The target was thioredoxin from a flowering plant (Mesangiospermae).

Target sequence: MGSSLSSSSTGDSSESSRVQAIHSSGEWRNHFNSLKNSSQLIVIDFTATWCGPCKMMAPIFADLAEKFTDVVFVKIDVDELMDVSREFGVQAMPTFVLLKQGKEVDKVVGAKKDELEKKIEMHRTPGC

Starting nanobody (VHH) sequence, numbered sequentially rather than by an antibody scheme: EVQLLESGGGEVQPGGSLRLSCAASGFSVSTSIMSWYRQAPGKQREWVSTITKGGYLFYAESVKGRFTISRDNAKNTLYLQMSSLRAEDTAVYYCAKVVKIRNSRTGELDPIDYWGQGTLVTVKP

Co-folded model of the target and the binder:
């Protein structure tokens, strides 16, 4: 019973929330197809309500989304989109998949905030 | 009434193996999201593994490759096969039935889980 960690409250701000939640297979297909022609890095947070480490990473993921405005941040609940999680071979949780032009370029398995930030910086297109 | 009865805990050397069982009654494990959690002395409860209604398996990063969740639908029993055990795996292990309140009932978080009484696993230093 630690402090409530009011981190989740910042995620509800419409001005500050840059994490895109995908709730259906159709939404995913449309999003994925639209990004195939983009040079932007896409980072997918595969999460679930029963996964404690996933909950811990949620505010960190939101903070990264605010820091890296040139990167697309997506979250997917594995109970909602099991087919997508299987497509990317997700078994350990949380898993963060980094995509460019529809292809996986990297992956972070586990609640490893520093590794995730480093890999985002490595793969993002800095605007040149 | 939902009941969950864990068993199979015990003392083991590092590198050893144990199989935990969770006999369920009052509901079917085959149609439920079933999880294992653990709590080490003085620490917060920690998620270990989940098997979904569709039979897909998920693991905490710290146990992936060493632990295997499974179920026997005919026996209505959930299992956790643990191998390559380490001192940090010492904990009371709990079987859980995960209940998700649909739409507004879940609010933000998992509002209701059913828990067993736990089974102690001790991995000697």
């Amino acid at each position: 019973m630690g402090s409530s960690l009011s981190s989740s409250s910042t995620g509800d701000s419409s001005e500050s929330s840059r994490v895109q939640a995908i709730h259906s297979s159709g939404e995913w297909r449309n999003h994925f197809n639209s990004l195939k022609n983009s040079s932007q890095l896409i980072v997918i947070d595969f999460t679930a309500t029963w996964c404690g480490p996933c909950k811990m990473m949620a505010p960190i993921f939101a903070d990264l989304a605010e820091k890296f405005t040139d990167v697309v941040f997506v979250k997917i609940d594995v109970d909602e989109l099991m087919d997508v999680s299987r497509e990317f071979g997700v078994q350990a949780m949380p898993t963060f998949v980094l995509l460019k032009q529809g292809k996986e370029v990297d992956k972070v398995v586990g609640a490893k905030k520093d590794e995730l930030e480093k890999k985002i910086e490595m793969h993002r297109t800095p605007g040149c | 009434e939902v009941q969950l009865l864990e068993s199979g805990g015990g003392e083991v050397q590092p590198g050893g193996s144990l199989r935990l069982s969770c006999a369920a009654s009052g509901f079917s494990v085959s149609t439920s999201i079933m999880s294992w959690y653990r709590q080490a002395p003085g620490k917060q409860r920690e998620w270990v593994s989940t098997i979904t209604k569709g039979g897909y398996l998920f693991y905490a990063e710290s146990v992936k490759g060493r632990f295997t969740i499974s179920r026997d639908n005919a026996k209505n029993t959930l299992y956790l096969q643990m191998s390559s055990l380490r001192a940090e795996d010492t904990a009371v292990y709990y079987c859980a039935k995960v209940v998700k309140i649909r739409n507004s009932r879940t609010g933000e978080l998992d509002p209701i889980d059913y828990w067993g009484q736990g089974t102690l696993v001790t991995v000697k230093p």

All structures and binding outcomes described here were computed, not measured.

## Step 1: S35M

The edit S35M replaced Ser35 in the binder's CDR1, which only grazed target Trp50. After S35M, the predicted affinity was far lower than that of the starting design, which remained the incumbent. The variant could not be placed reliably on the target. A long methionine side chain may not have fitted where serine sat beside the indole ring.

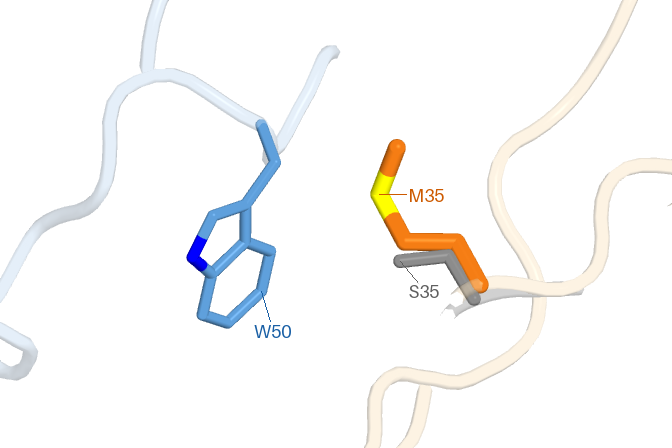
S35M near target Trp50, with the old side chain in gray, the new one in orange and the target in blue. In every panel, a dashed line is a polar contact in that particular model; a bond that most other predictions lack is treated as absent in the text.

## Step 2: K100L

K100L changed CDR3 Lys100, which lay against target Thr49 and formed a salt bridge with target Asp79. In this mutant, predicted binding was enhanced, and the edit was carried forward. Leu100 rested against both of the same residues. Compact nonpolar packing probably served better than the ion pair, since an exposed salt bridge competes with water and restrains a flexible lysine.

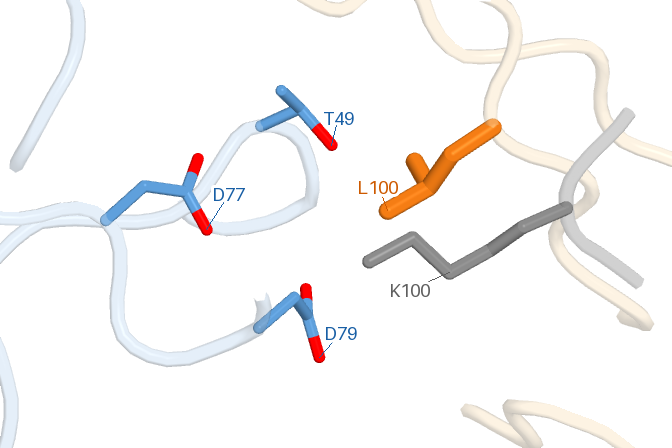
K100L with target Thr49, Asp77 and Asp79.

## Step 3: S30G and I33H

S30G and I33H were made together in CDR1. Ser30 had no lasting target contact, and Ile33 only brushed target Trp50 and Asp79. The computed call for the pair was better binding, and the variant became the incumbent.

Gly30 stayed out of contact, whereas His33 packed against Trp50 and Asp79 and hydrogen-bonded to the latter. Elsewhere, binder Trp47 picked up contact with target Pro53, binder Thr52 left target Met82, and binder Lys64 lost a hydrogen bond to target Gln91. An imidazole suits a site that offers both an aromatic ring and a carboxylate, but the contributions of the two edits were not separated.

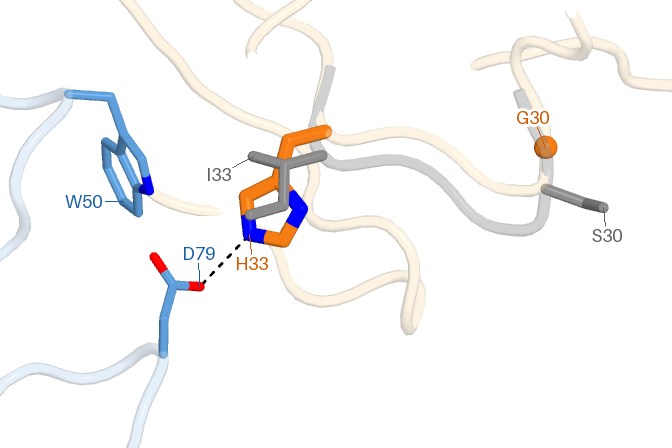
I33H and S30G with target Trp50 and Asp79.

## Step 4: Y59F

Y59F removed the hydroxyl of CDR2 Tyr59, whose backbone was hydrogen-bonded to the backbone of target Gln91 and Met93. With Y59F in place, the modelled binder appeared to match the incumbent, and the edit was not kept. Phe59 made the same main-chain bonds, which suggested that the hydroxyl added little.

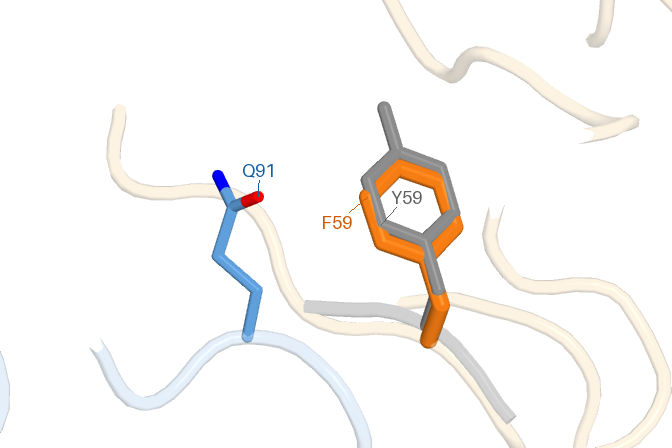
Y59F with target Gln91.

## Step 5: P111S

P111S replaced CDR3 Pro111, which leaned on target Thr49. Versus the incumbent, P111S was predicted to bind better, and it was carried forward. Ser111 formed a hydrogen bond with Thr49, and binder Leu109 also came into contact with that threonine. The new bond may have helped, as may freeing the backbone from the proline ring so that the loop could settle against the target.

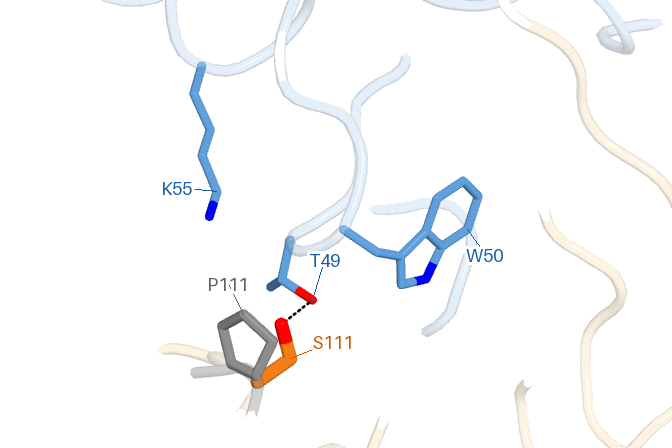
P111S with target Thr49, Trp50 and Lys55.

## Step 6: R102N

R102N altered CDR3 Arg102, which in the incumbent formed a salt bridge with target Glu80. Following R102N, the binder was expected to bind far less tightly, and the edit was dropped. No dependable model of the complex emerged. Asparagine is shorter than arginine and uncharged, so loss of the pairing with Glu80 was a plausible cause.

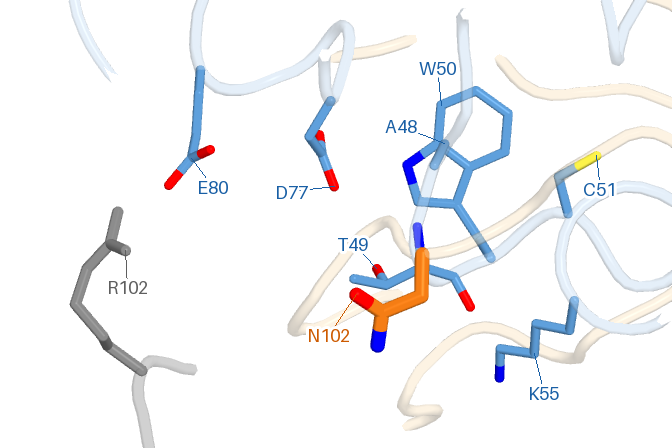
R102N superimposed on the incumbent's pose, with target residues including Thr49, Trp50, Asp77 and Glu80.

## Step 7: L100N

L100N put a polar amide in place of CDR3 Leu100, which by then packed only against target Asp79. After L100N, the computed affinity was far lower, and leucine stayed. The binding mode was too uncertain for contacts to be assigned. Asparagine is close to leucine in size but lacks the extended hydrocarbon portion of both leucine and the original lysine, which may have been what this position required.

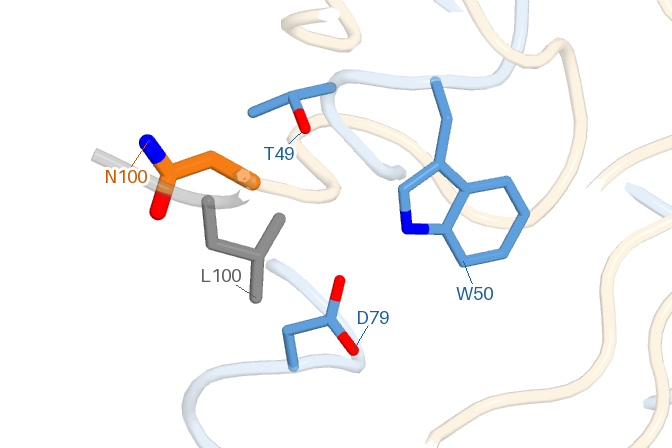
L100N overlaid on the incumbent's pose, with target Thr49, Trp50 and Asp79.

## Step 8: T50V

T50V exchanged a hydroxyl for a methyl group at the binder's Thr50, a CDR2 residue lying against the target's Trp50. In the mutant, predicted binding was essentially preserved, and the incumbent was retained. Val50 kept the contact with Trp50, while binder His33 lost its own, and binder Lys64 recovered its hydrogen bond to target Gln91. The small, branched shape shared by threonine and valine seemed to matter more than polarity.

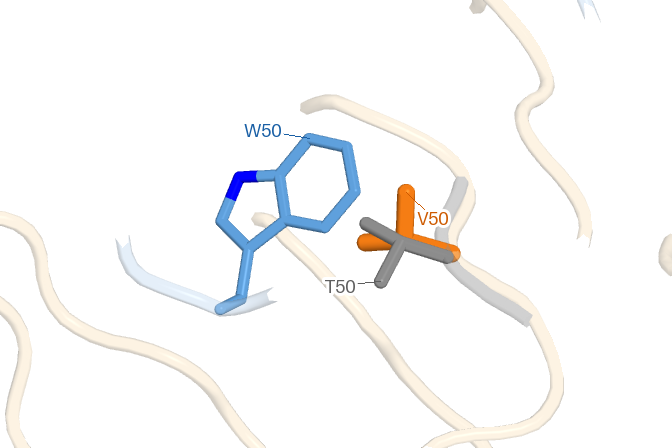
T50V with target Trp50.

## Step 9: L100H

L100H introduced an imidazole at CDR3 Leu100, which contacted target Asp79. The computed call was far worse binding, and the edit was discarded. The prediction did not settle on a credible bound arrangement. Although histidine can hydrogen-bond to a carboxylate, it fared like asparagine here, reinforcing the inference that position 100 favored an aliphatic chain over a short or rigid polar group.

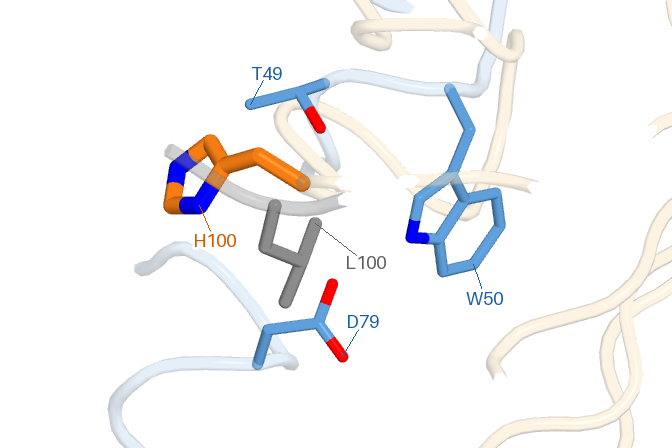
L100H placed on the incumbent's pose, with target Thr49, Trp50 and Asp79.

## Step 10: F58I and Y59H

F58I and Y59H changed neighboring CDR2 residues. Phe58 nestled among target Trp50, Val78, Met82, Val90, Gln91 and Met93, and Tyr59 paired through its backbone with Gln91 and Met93. With both edits in place, the binder was predicted to underperform the incumbent by a wide margin, and neither was kept.

His59 preserved the backbone bonds. Ile58 touched target Trp50, Ala92 and Met93 but no longer reached Val78, Met82, Val90 or Gln91. Binder Thr52 gained contact with target Met82, and binder Tyr56 met target Ser85 and hydrogen-bonded to its backbone. Poorer filling of a largely hydrophobic patch was a likely explanation, although an effect of His59 could not be excluded.

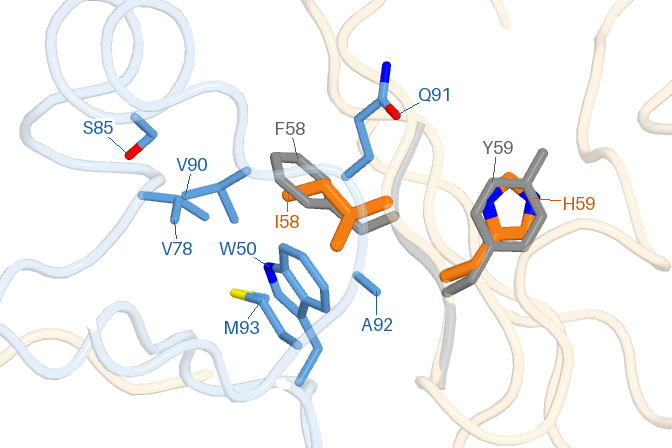
F58I and Y59H with target Trp50, Val78, Ser85, Val90, Gln91, Ala92 and Met93.

## Step 11: T106L

T106L enlarged CDR3 Thr106, which made no persistent contact with the target. Versus the incumbent, T106L was modelled as binding far worse and was set aside. Its position on the target could not be established, and the contacts did not explain the loss. A bulkier, nonpolar side chain may have altered the conformation of the loop.

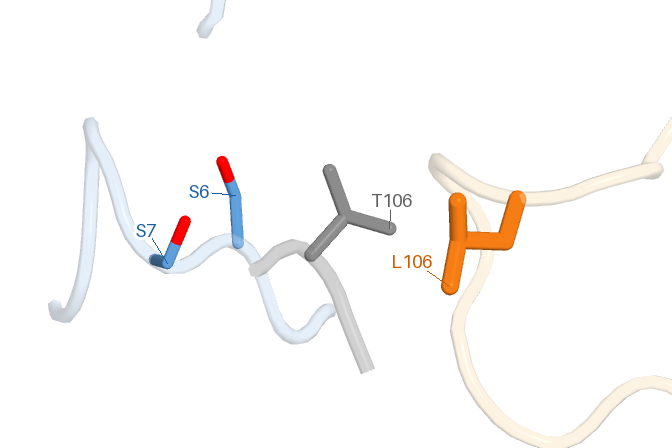
T106L superimposed on the incumbent's pose, with target Ser6 and Ser7.

## Step 12: R105P

R105P replaced Arg105, another CDR3 residue without a stable partner on the target. Following R105P, the binder was expected to hold the target much less tightly, and arginine was retained. No trustworthy complex was obtained. Because proline restricts backbone angles and lacks an amide hydrogen, distortion of CDR3 seemed more likely than loss of a direct interaction.

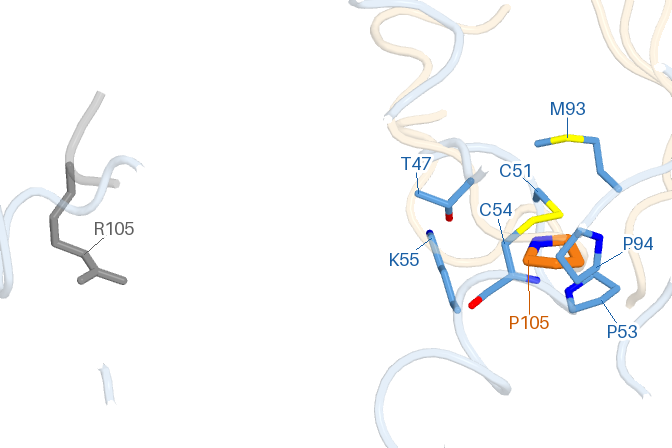
R105P overlaid on the incumbent's pose, with target residues including Cys51, Pro53, Cys54 and Met93.

## Step 13: H33T and Y56M

H33T in CDR1 was combined with Y56M in CDR2. His33 had contacted target Trp50 and Asp79, with a hydrogen bond to the latter, and Tyr56 had rested on target Met82 and Arg86. After these edits, the predicted affinity was far lower, and both were dropped.

Thr33 scarcely reached Trp50 or Asp79, while Met56 kept the tyrosine's partners and added target Ser85. Binder Phe58 lost target Met82, and binder Glu61 lost target Val109. New interactions of binder Lys64, Glu108 and Leu109 with target Gln91, Lys75 and Asp77, respectively, evidently did not compensate. The result agreed with step 3 in suggesting a role for His33, but again the edits were not tested apart.

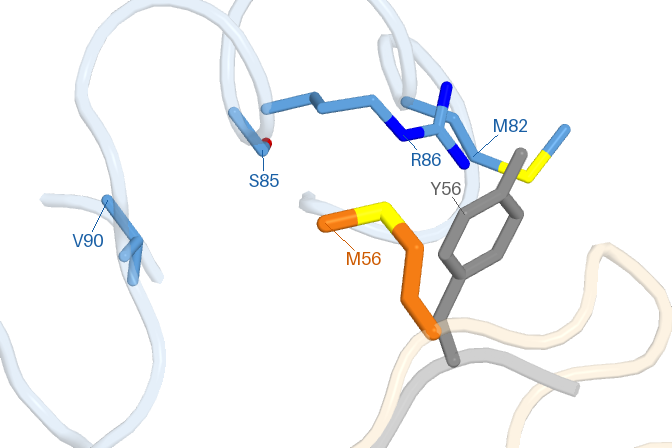
Y56M with target Met82, Ser85, Arg86 and Val90.

## Step 14: S111Y

S111Y placed an aromatic ring at CDR3 Ser111, which was hydrogen-bonded to target Thr49. In this mutant, modelled binding was roughly preserved, and serine stayed. Tyr111 gave up the hydrogen bond but lay against target Thr49 and Trp50. Packing may have substituted for the bond, or the gain in step 5 may have come mainly from removing proline.

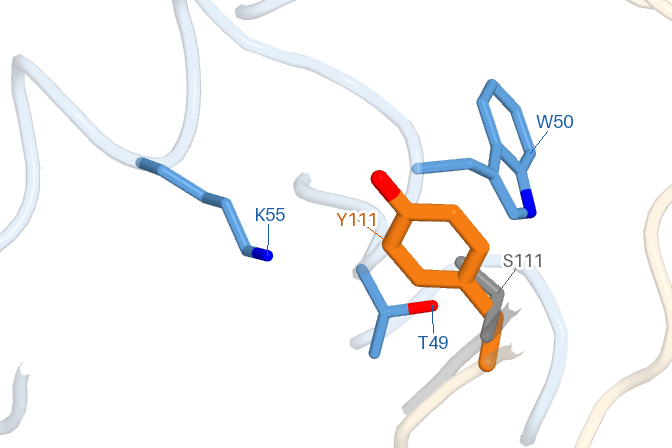
S111Y with target Thr49, Trp50 and Lys55.

## Step 15: T106G

T106G removed the side chain of CDR3 Thr106, which did not consistently touch the target. The computed call was no appreciable difference, and the incumbent stood. Gly106 likewise had no regular contact. Together with step 11, this suggested that the threonine side chain was dispensable and that the difficulty with leucine lay in its bulk or hydrophobicity.

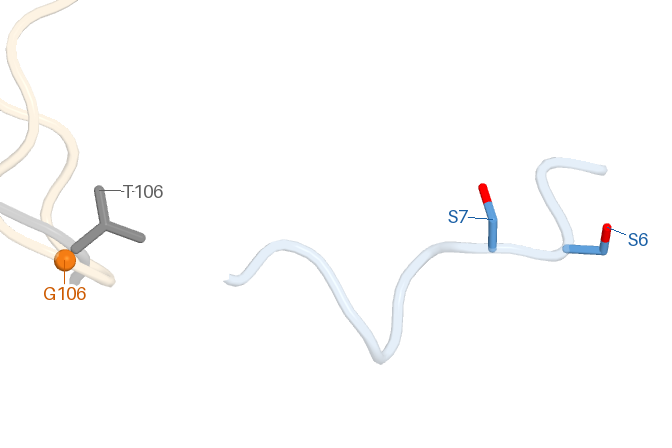
T106G with target Ser6 and Ser7.

## Step 16: R102G

R102G removed the side chain of CDR3 Arg102, the salt-bridge partner of target Glu80. Versus the incumbent, R102G was predicted to bind far worse and was not adopted. As with asparagine, no reliable bound structure resulted. Both replacements lacked the reach and positive charge of arginine, which pointed to the Glu80 pairing as an anchor for the loop.

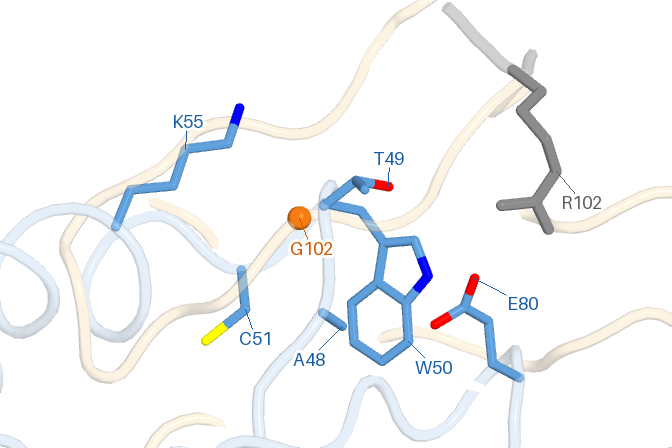
R102G placed on the incumbent's pose, with target residues including Thr49, Trp50, Lys55 and Glu80.

## Final design and target preferences

The best design was the incumbent established in step 5, carrying S30G, I33H, K100L and P111S. It was predicted to bind far better than the starting nanobody, and its interface was modelled with confidence.

Final sequence: EVQLLESGGGEVQPGGSLRLSCAASGFSVGTSHMSWYRQAPGKQREWVSTITKGGYLFYAESVKGRFTISRDNAKNTLYLQMSSLRAEDTAVYYCAKVVLIRNSRTGELDSIDYWGQGTLVTVKP

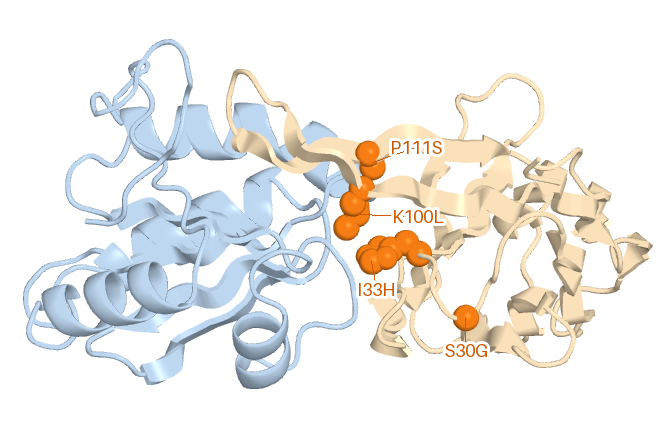
The whole final complex, with the target in pale blue, the binder in pale orange and the side chains that differ from the start as orange spheres.

The predictions favored a binder that surrounded target Trp50 and covered the adjoining nonpolar surface. Binder His33, Trp47, Thr50, Phe58 and Val98 enclosed that tryptophan, and framework Tyr37 hydrogen-bonded to its backbone. A small branched residue, threonine or valine, served at binder position 50. Paired edits suggested, without isolating them, preferences for phenylalanine at 58 to span target Val78, Met82, Val90 and Met93, and for histidine at 33 to engage both Trp50 and Asp79. Position 59 bound through its backbone and accepted tyrosine or phenylalanine. Binder Tyr56 covered target Met82 and Arg86, and framework Glu61, which was never varied, paired with target Lys112.

In CDR3, the predictions favored aliphatic leucine at 100 against target Asp79, long and cationic arginine at 102 opposite target Glu80, and serine or tyrosine over proline at 111 beside target Thr49. They disfavored methionine at 35, asparagine or histidine at 100, short neutral residues at 102, and the pairs F58I with Y59H and H33T with Y56M. They also argued against proline at 105 and leucine at 106, where the loop made no lasting contact but its shape probably still mattered.